The target is a bacterial IS200/IS605 family transposase.

Target sequence: MPSSYTNLKYHLVFGTKLRQALITPELEERAYSYLGGIVSKLGGVAIEINGMPDHVHLLLSLHPTTAVANAAKAMKGGTSKWINEQKLIDATFGWQEGYAAFTVSESQTETVRRYIRQQKEHHHTKTFEEELEQLLSKHGIRPDKEHFRK

Starting nanobody, numbered sequentially like the target: QVQLVESGGGLAQAGGSLRLSCAASGRSVDDYAMAWFRQPPGKEREFVAAGNFGAGRTYYADSVKGRFTISRDNAKNTVYLQMNSLKPEDTAVYYCAAADPNFRLIPNPEIYWGQGTQVTVSS

This is the structural model for those sequences.
Amino acid sequence: MPSSYTNLKYHLVFGTKLRQALITPELEERAYSYLGGIVSKLGGVAIEINGMPDHVHLLLSLHPTTAVANAAKAMKGGTSKWINEQKLIDATFGWQEGYAAFTVSESQTETVRRYIRQQKEHHHTKTFEEELEQLLSKHGIRPDKEHFRK
Amino acid sequence: QVQLVESGGGLAQAGGSLRLSCAASGRSVDDYAMAWFRQPPGKEREFVAAGNFGAGRTYYADSVKGRFTISRDNAKNTVYLQMNSLKPEDTAVYYCAAADPNFRLIPNPEIYWGQGTQVTVSS
Repeated sequence: MPSSYTNLKYHLVFGTKLRQALITPELEERAYSYLGGIVSKLGGVAIEINGMPDHVHLLLSLHPTTAVANAAKAMKGGTSKWINEQKLIDATFGWQEGYAAFTVSESQTETVRRYIRQQKEHHHTKTFEEELEQLLSKHGIRPDKEHFRK
Repeated sequence: QVQLVESGGGLAQAGGSLRLSCAASGRSVDDYAMAWFRQPPGKEREFVAAGNFGAGRTYYADSVKGRFTISRDNAKNTVYLQMNSLKPEDTAVYYCAAADPNFRLIPNPEIYWGQGTQVTVSS
């Protein structure tokens, strides 16, 4: 076979270390742009990026040879290093250990994109922990409560 | 498979403007997420701008935001980088890049690259 067809989209979620509100309004747009640039460098597409001061959501497409774990590592490592070296906030920036990643079918792409775009609206009454528990449940995953508190 | 040819580079003075073009052939630019990268003298290739034109999202490196604009002309199958308020630090070889967001053909490369166009900004 000379070629293969894939459509590999992911909803990726990760939070700041100890869920600190480190992604200030002044940092937010710059951080999202930096994350988008890392995805582009990996040969992927960042379809939507949004979040809250304590976490981010990404809808992204990855090449079939790019492991989602490697993409998450590049994004988390790259942005934290950049934020700290450039001293973009008065504190040390860090991400929590780990991430959540879910597959997104083509038919659900627009629904997930709108969900991510509306993050500020979602979190008027919902914490990141509550949101993450609901996402894990929707995807058939039972969370380890101790793991996600770090 | 897509082939990309950059043009429009050259010598500019600080504060000036240039528009780079990336003409695509073989496939439509609409099939790809399009991006610009640059390689300054003695440095690694770095991200400049990316466009997911279907979703209306664009991303820019912090160093070029507000000065550079990525756009496209579907009739000419061409992507542009409008570079305003040029600085000597913008001196680099600029590369157009394409990534397929929905369908991947294996063994195709992860990123399709053009050959590059030189931009030199004098003080």

All structures and effects here come from computed predictions, not from measurements.

The first candidate has glutamine in place of Arg104 in the binder's CDR3. As far as binding goes, this mutation is predicted to be severely detrimental relative to the parent sequence, meaning the best design so far. Arg104 hydrogen-bonds to the backbone of target Thr6 and Gly43 and rests against His63 and Pro64. With the shorter, uncharged glutamine, no reliable complex emerges.

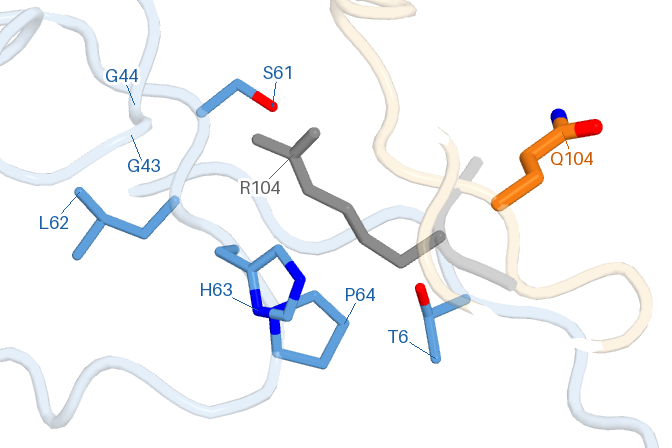
Glutamine in place of Arg104 near target Thr6, Gly43, His63 and Pro64, with the old side chain gray, the new one orange and the target blue. Each close-up shows one of several predicted models, with close polar atoms joined by dashes; the text goes by what most predictions agree on, which may be fewer bonds.

Swapping in tyrosine for Arg104 is expected to leave a far weaker binder. Again the binder finds no dependable placement. Neither an amide nor an aromatic ring substitutes, suggesting that arginine's reach or charge matters, so it stays.

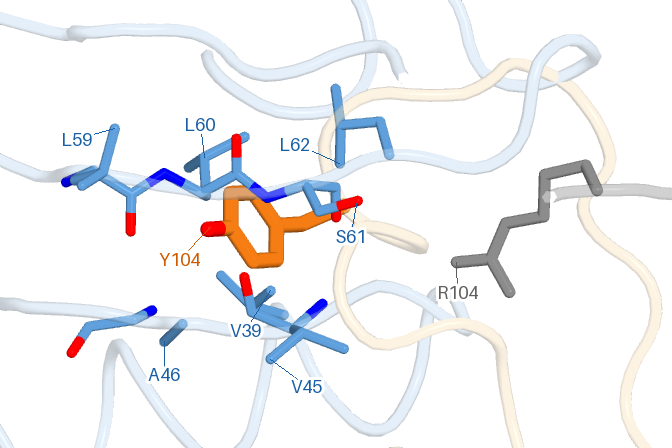
Tyrosine in place of Arg104, laid onto the parent's pose near target Val45, Ser61 and Leu62.

Phenylalanine in place of Asn108, also in CDR3, is predicted to weaken binding greatly. Asn108 only grazes target His63, yet the mutant yields no trustworthy complex. So light a contact cannot explain the loss; perhaps the ring disturbs the loop's shape.

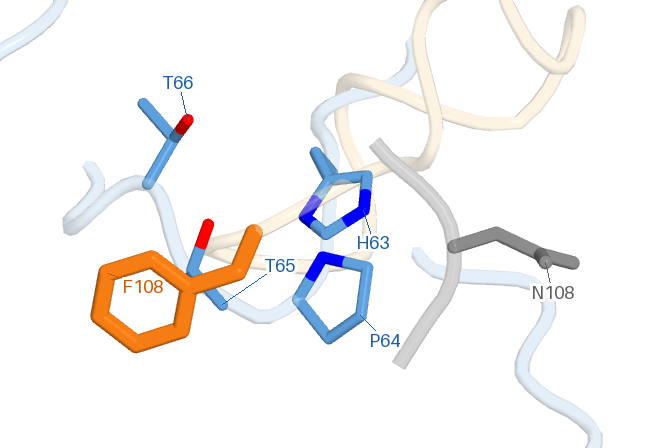
Phenylalanine in place of Asn108, laid onto the parent's pose near target His63 to Thr66.

For predicted binding, lysine in place of CDR3's Glu110 is beneficial. Both side chains lie against target His63, but the hydrogen bond moves from Thr65 to Thr66, while binder Ile106 loses contact with target Ser4. No salt bridge forms, so the longer, positive side chain may simply suit this polar loop better. This candidate becomes the parent sequence.

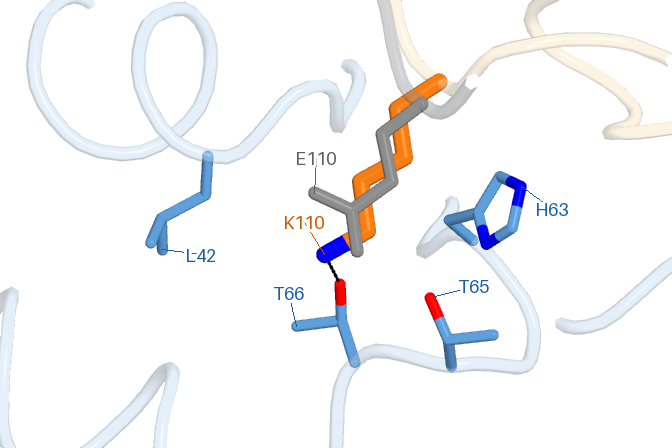
Lysine in place of Glu110, with target His63, Thr65 and Thr66.

Swapping in asparagine for Ala55 in CDR2, together with glutamate for Lys110, should leave a weaker binder, according to the prediction. Position 55 trades a hydrogen bond from its backbone to target Arg113 for packing against that residue, and Glu110 returns to target Thr65. The reversal at 110 could account for the loss, leaving asparagine's effect uncertain. Neither mutation is kept.

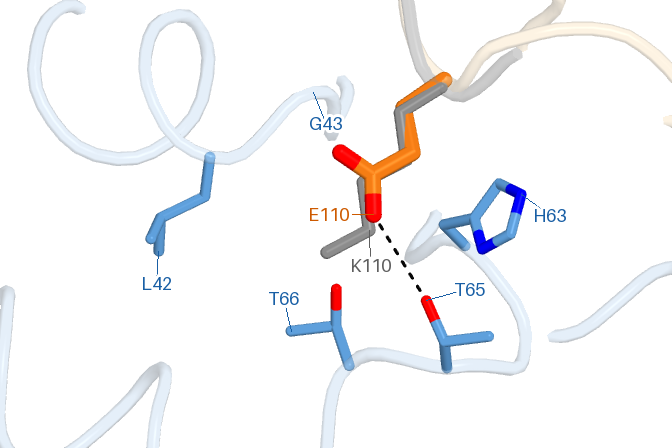
Glutamate in place of Lys110, with target His63, Thr65 and Thr66.

Alanine in place of Pro101 in CDR3 is expected to leave binding about unchanged. Proline's packing on target Val45 disappears, but the binder's backbone still hydrogen-bonds to target Ser61. Meanwhile, the backbone of binder Asn108 bonds to target His63, and Lys110 touches target Thr65. The ring therefore seems dispensable, though with no clear gain the parent keeps it.

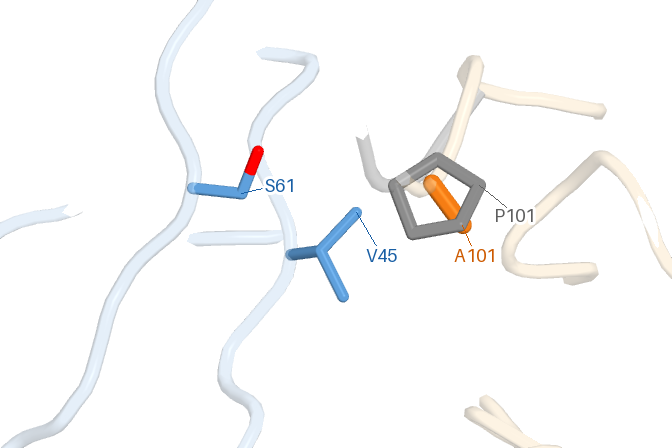
Alanine in place of Pro101, with target Val45 and Ser61.

As for binding the target, tyrosine in place of Ala55 is predicted to be beneficial. It preserves the backbone hydrogen bond to target Arg113 and adds packing against Ile47 and Arg113. A broad ring plausibly covers nonpolar surface that a methyl group cannot reach. Elsewhere, target Glu29 loses a salt bridge with binder Arg57 but gains contact with binder Lys65, and the Asn108 bond to target His63 appears. Tyr55 joins the parent sequence.

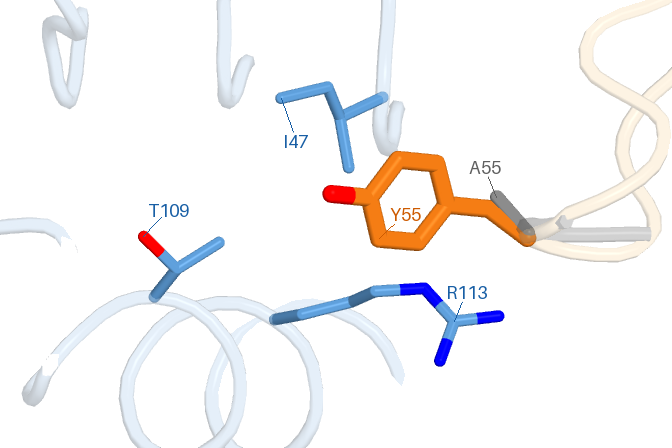
Tyrosine in place of Ala55, with target Ile47, Thr109 and Arg113.

Swapping in tyrosine for Ala33 in CDR1 is expected to produce a much weaker binder. It retains alanine's contact with target Val45 and even adds a hydrogen bond to Ser40. However, binder Tyr55, Asn102 and Phe103 lose hydrogen bonds to target Arg113, Asn7 and Thr6, respectively. The bulky ring probably nudges the whole binder out of position, and the mutation is dropped.

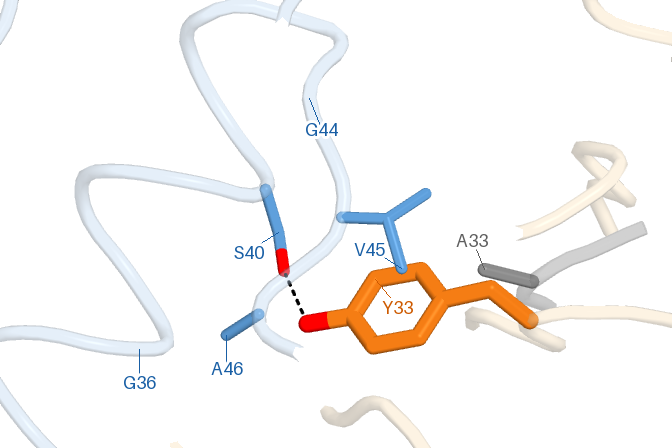
Tyrosine in place of Ala33, with target Ser40, Gly44 and Val45.

Glycine in place of CDR2's Arg57, combined with arginine in place of CDR3's Leu105, is predicted to weaken binding sharply. In the parent, Arg57 forms a salt bridge with target Glu48 and a hydrogen bond to the Ile49 backbone, whereas Leu105 just brushes target Ser4. The candidate has no convincing docked arrangement. Losing the arginine is the likelier cause, but this pair cannot establish that.

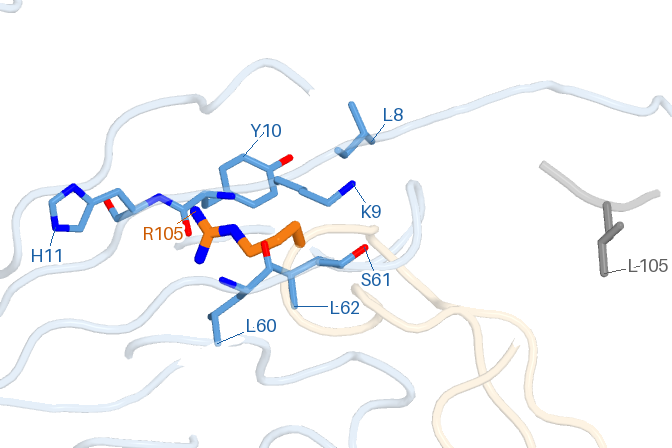
Arginine in place of Leu105, laid onto the parent's pose near target Lys9, Ser61 and Leu62.

In terms of modelled binding, glutamate in place of Asn52 in CDR2 is highly detrimental. Asn52 sits at the margin of contact with the target strand from Val45 to Ile47, and the mutant cannot be placed with confidence. A longer, charged side chain may fit poorly beside these nonpolar residues and their backbone carbonyls.

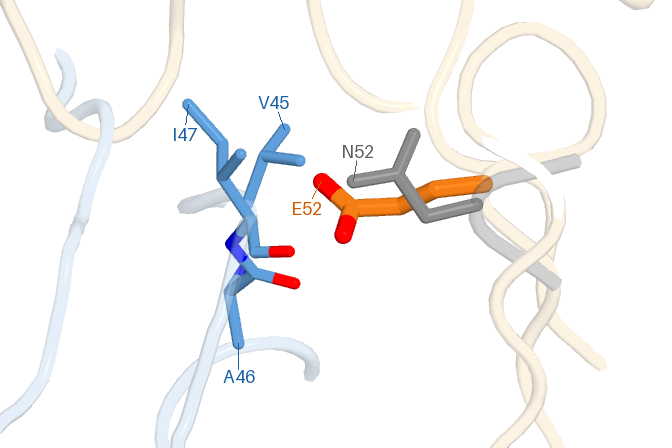
Glutamate in place of Asn52, laid onto the parent's pose near target Val45, Ala46 and Ile47.

Swapping in alanine for Arg57 alone is predicted to leave a far weaker binder, again without a credible complex. A methyl group can neither pair with target Glu48 nor bond to the Ile49 backbone. Removing this arginine is thus enough for a large loss, even with Leu105 intact.

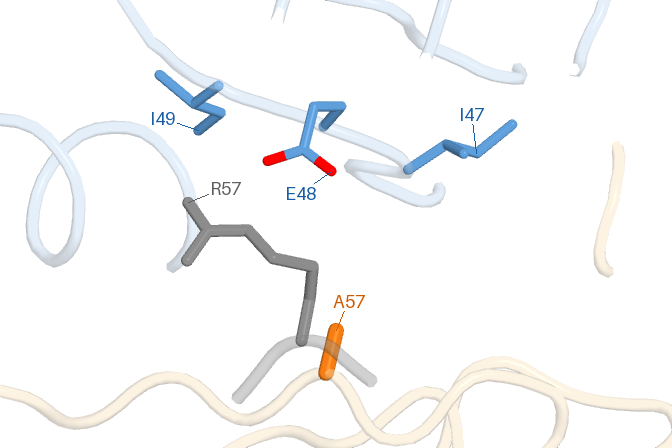
Alanine in place of Arg57, laid onto the parent's pose near target Ile47, Glu48 and Ile49.

Glutamate in place of Lys110, now on its own, is expected to weaken binding. Contact with target His63 persists, but lysine's packing on Thr65 and bond to Thr66 give way to a bond to Thr65. The preference for lysine holds with Tyr55 present, so the parent sequence stands.

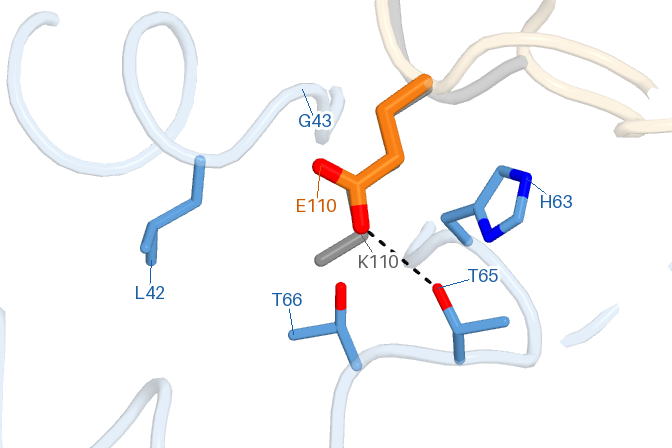
Glutamate in place of Lys110, with target Leu42, His63, Thr65 and Thr66.

Where binding is concerned, phenylalanine in place of CDR2's Tyr59, together with asparagine in place of CDR3's Ala99, is predicted to be beneficial. Phe59 gives up the hydroxyl's bond to the backbone of target Ala46 but still packs against Ser33, Gly36, Ala46 and Ile49. Where Ala99 hardly reached the target, Asn99 hydrogen-bonds to the backbone of Ser40 and Gly44 and lies against Gly43. The backbone of binder Arg45 also gains a bond to target Lys41. An amide is well suited to exposed backbone at a helix end, although neither mutation can be credited separately. Both enter the parent sequence.

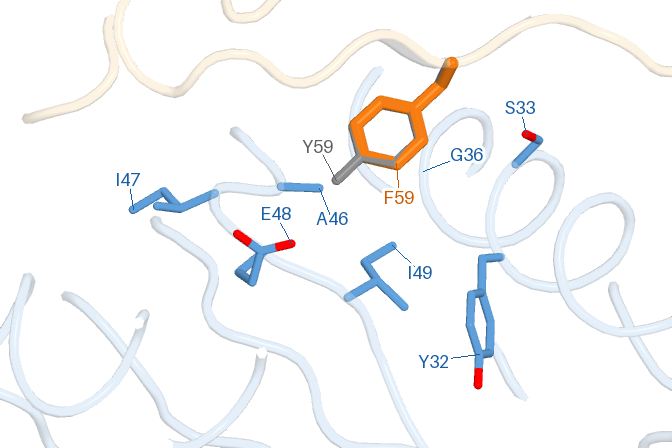
Phenylalanine in place of Tyr59, with target Ser33, Gly36, Ala46 and Ile49.

Swapping in isoleucine for Asn52 and asparagine for Phe59 is expected to give a much weaker binder. In this parent, Asn52 hydrogen-bonds to the backbone of target Ala46; isoleucine only packs on Val45. Asn59 bonds to target Ser33 and still touches Gly36, but loses Ala46 and Ile49. Binder Arg45, Arg57 and Asn99 also lose or exchange hydrogen bonds. Either mutation could be responsible, and both are discarded.

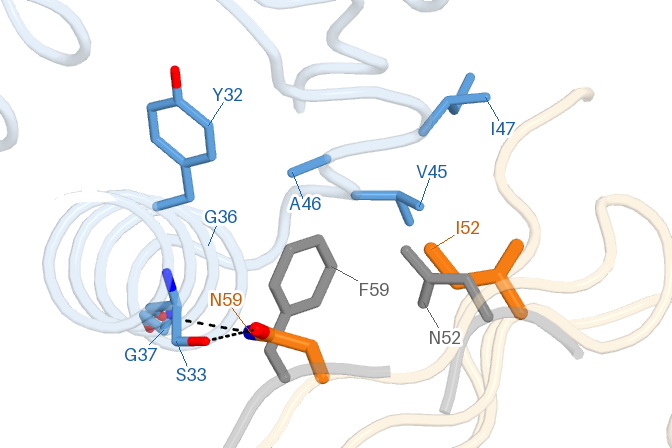
Asparagine in place of Phe59 and isoleucine in place of Asn52, with target Ser33, Gly36, Val45 and Ala46.

Leucine in place of Asn52, with lysine in place of Arg57, is predicted to weaken binding greatly. Leu52 packs against target Val45 and Ile47 but cannot bond to Ala46. Lys57 keeps the salt bridge to target Glu48 yet loses the bond to Ile49. Binder Asn99 also shifts its bond from target Ser40 to Gly43, and Lys110 leaves target His63. Preserving charge and adding packing apparently cannot make up for the lost bonds, though the two mutations' shares are unknown. The parent is unchanged.

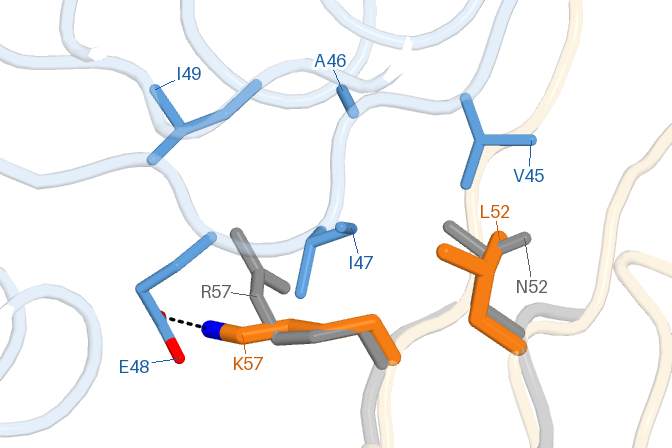
Lysine in place of Arg57 and leucine in place of Asn52, with target Val45 through Ile49.

As far as binding goes, arginine in place of Asn99 is predicted to be strongly detrimental. It still touches target Gly43, but a bond to that residue's backbone replaces those to Ser40 and Gly44. Binder Arg45 loses its bond to target Lys41, and Pro101 its contact with target Val45. Arginine is probably too long for this spot, so asparagine remains.

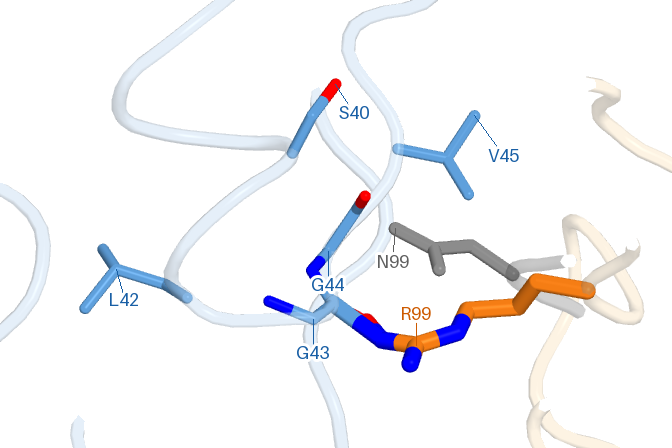
Arginine in place of Asn99, with target Ser40, Gly43 and Gly44.

The best design overall carries Tyr55, Phe59, Asn99 and Lys110. It has a confidently modelled interface and is predicted to bind far better than the starting nanobody.

Final sequence: QVQLVESGGGLAQAGGSLRLSCAASGRSVDDYAMAWFRQPPGKEREFVAAGNFGYGRTFYADSVKGRFTISRDNAKNTVYLQMNSLKPEDTAVYYCAANDPNFRLIPNPKIYWGQGTQVTVSS

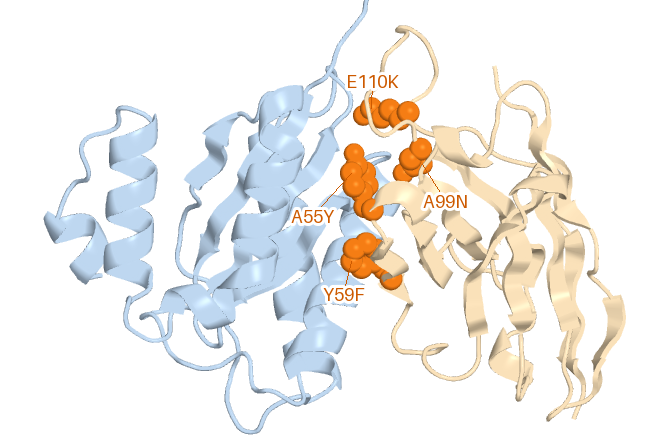
The final complex, with the target pale blue, the binder pale orange and side chains that differ from the start as orange spheres.

The predictions favor a binder that follows the target's Val45 to Ile49 strand and bonds to its backbone. In CDR2, that means asparagine at 52 for target Ala46 and arginine at 57 for Glu48 and Ile49. Aromatic rings flank them, at 55 against target Ile47 and Arg113 and at 59 between helix and strand. Framework Phe37 and Phe47 cover the target helix around Ser40, while binder Asp62 pairs with target Arg30.

In CDR3, the favored choices are a compact amide at 99 for the target backbone at Ser40 and Gly44, and lysine at 110 beside target His63 and Thr66. Arg104 and Asn108 are best retained, even though Arg104 makes no direct contact in the final model, whereas Pro101 tolerates alanine. The predictions argue against bulky side chains at binder positions 33, 99 and 108, glutamate at 52 or 110, and shortening Arg57.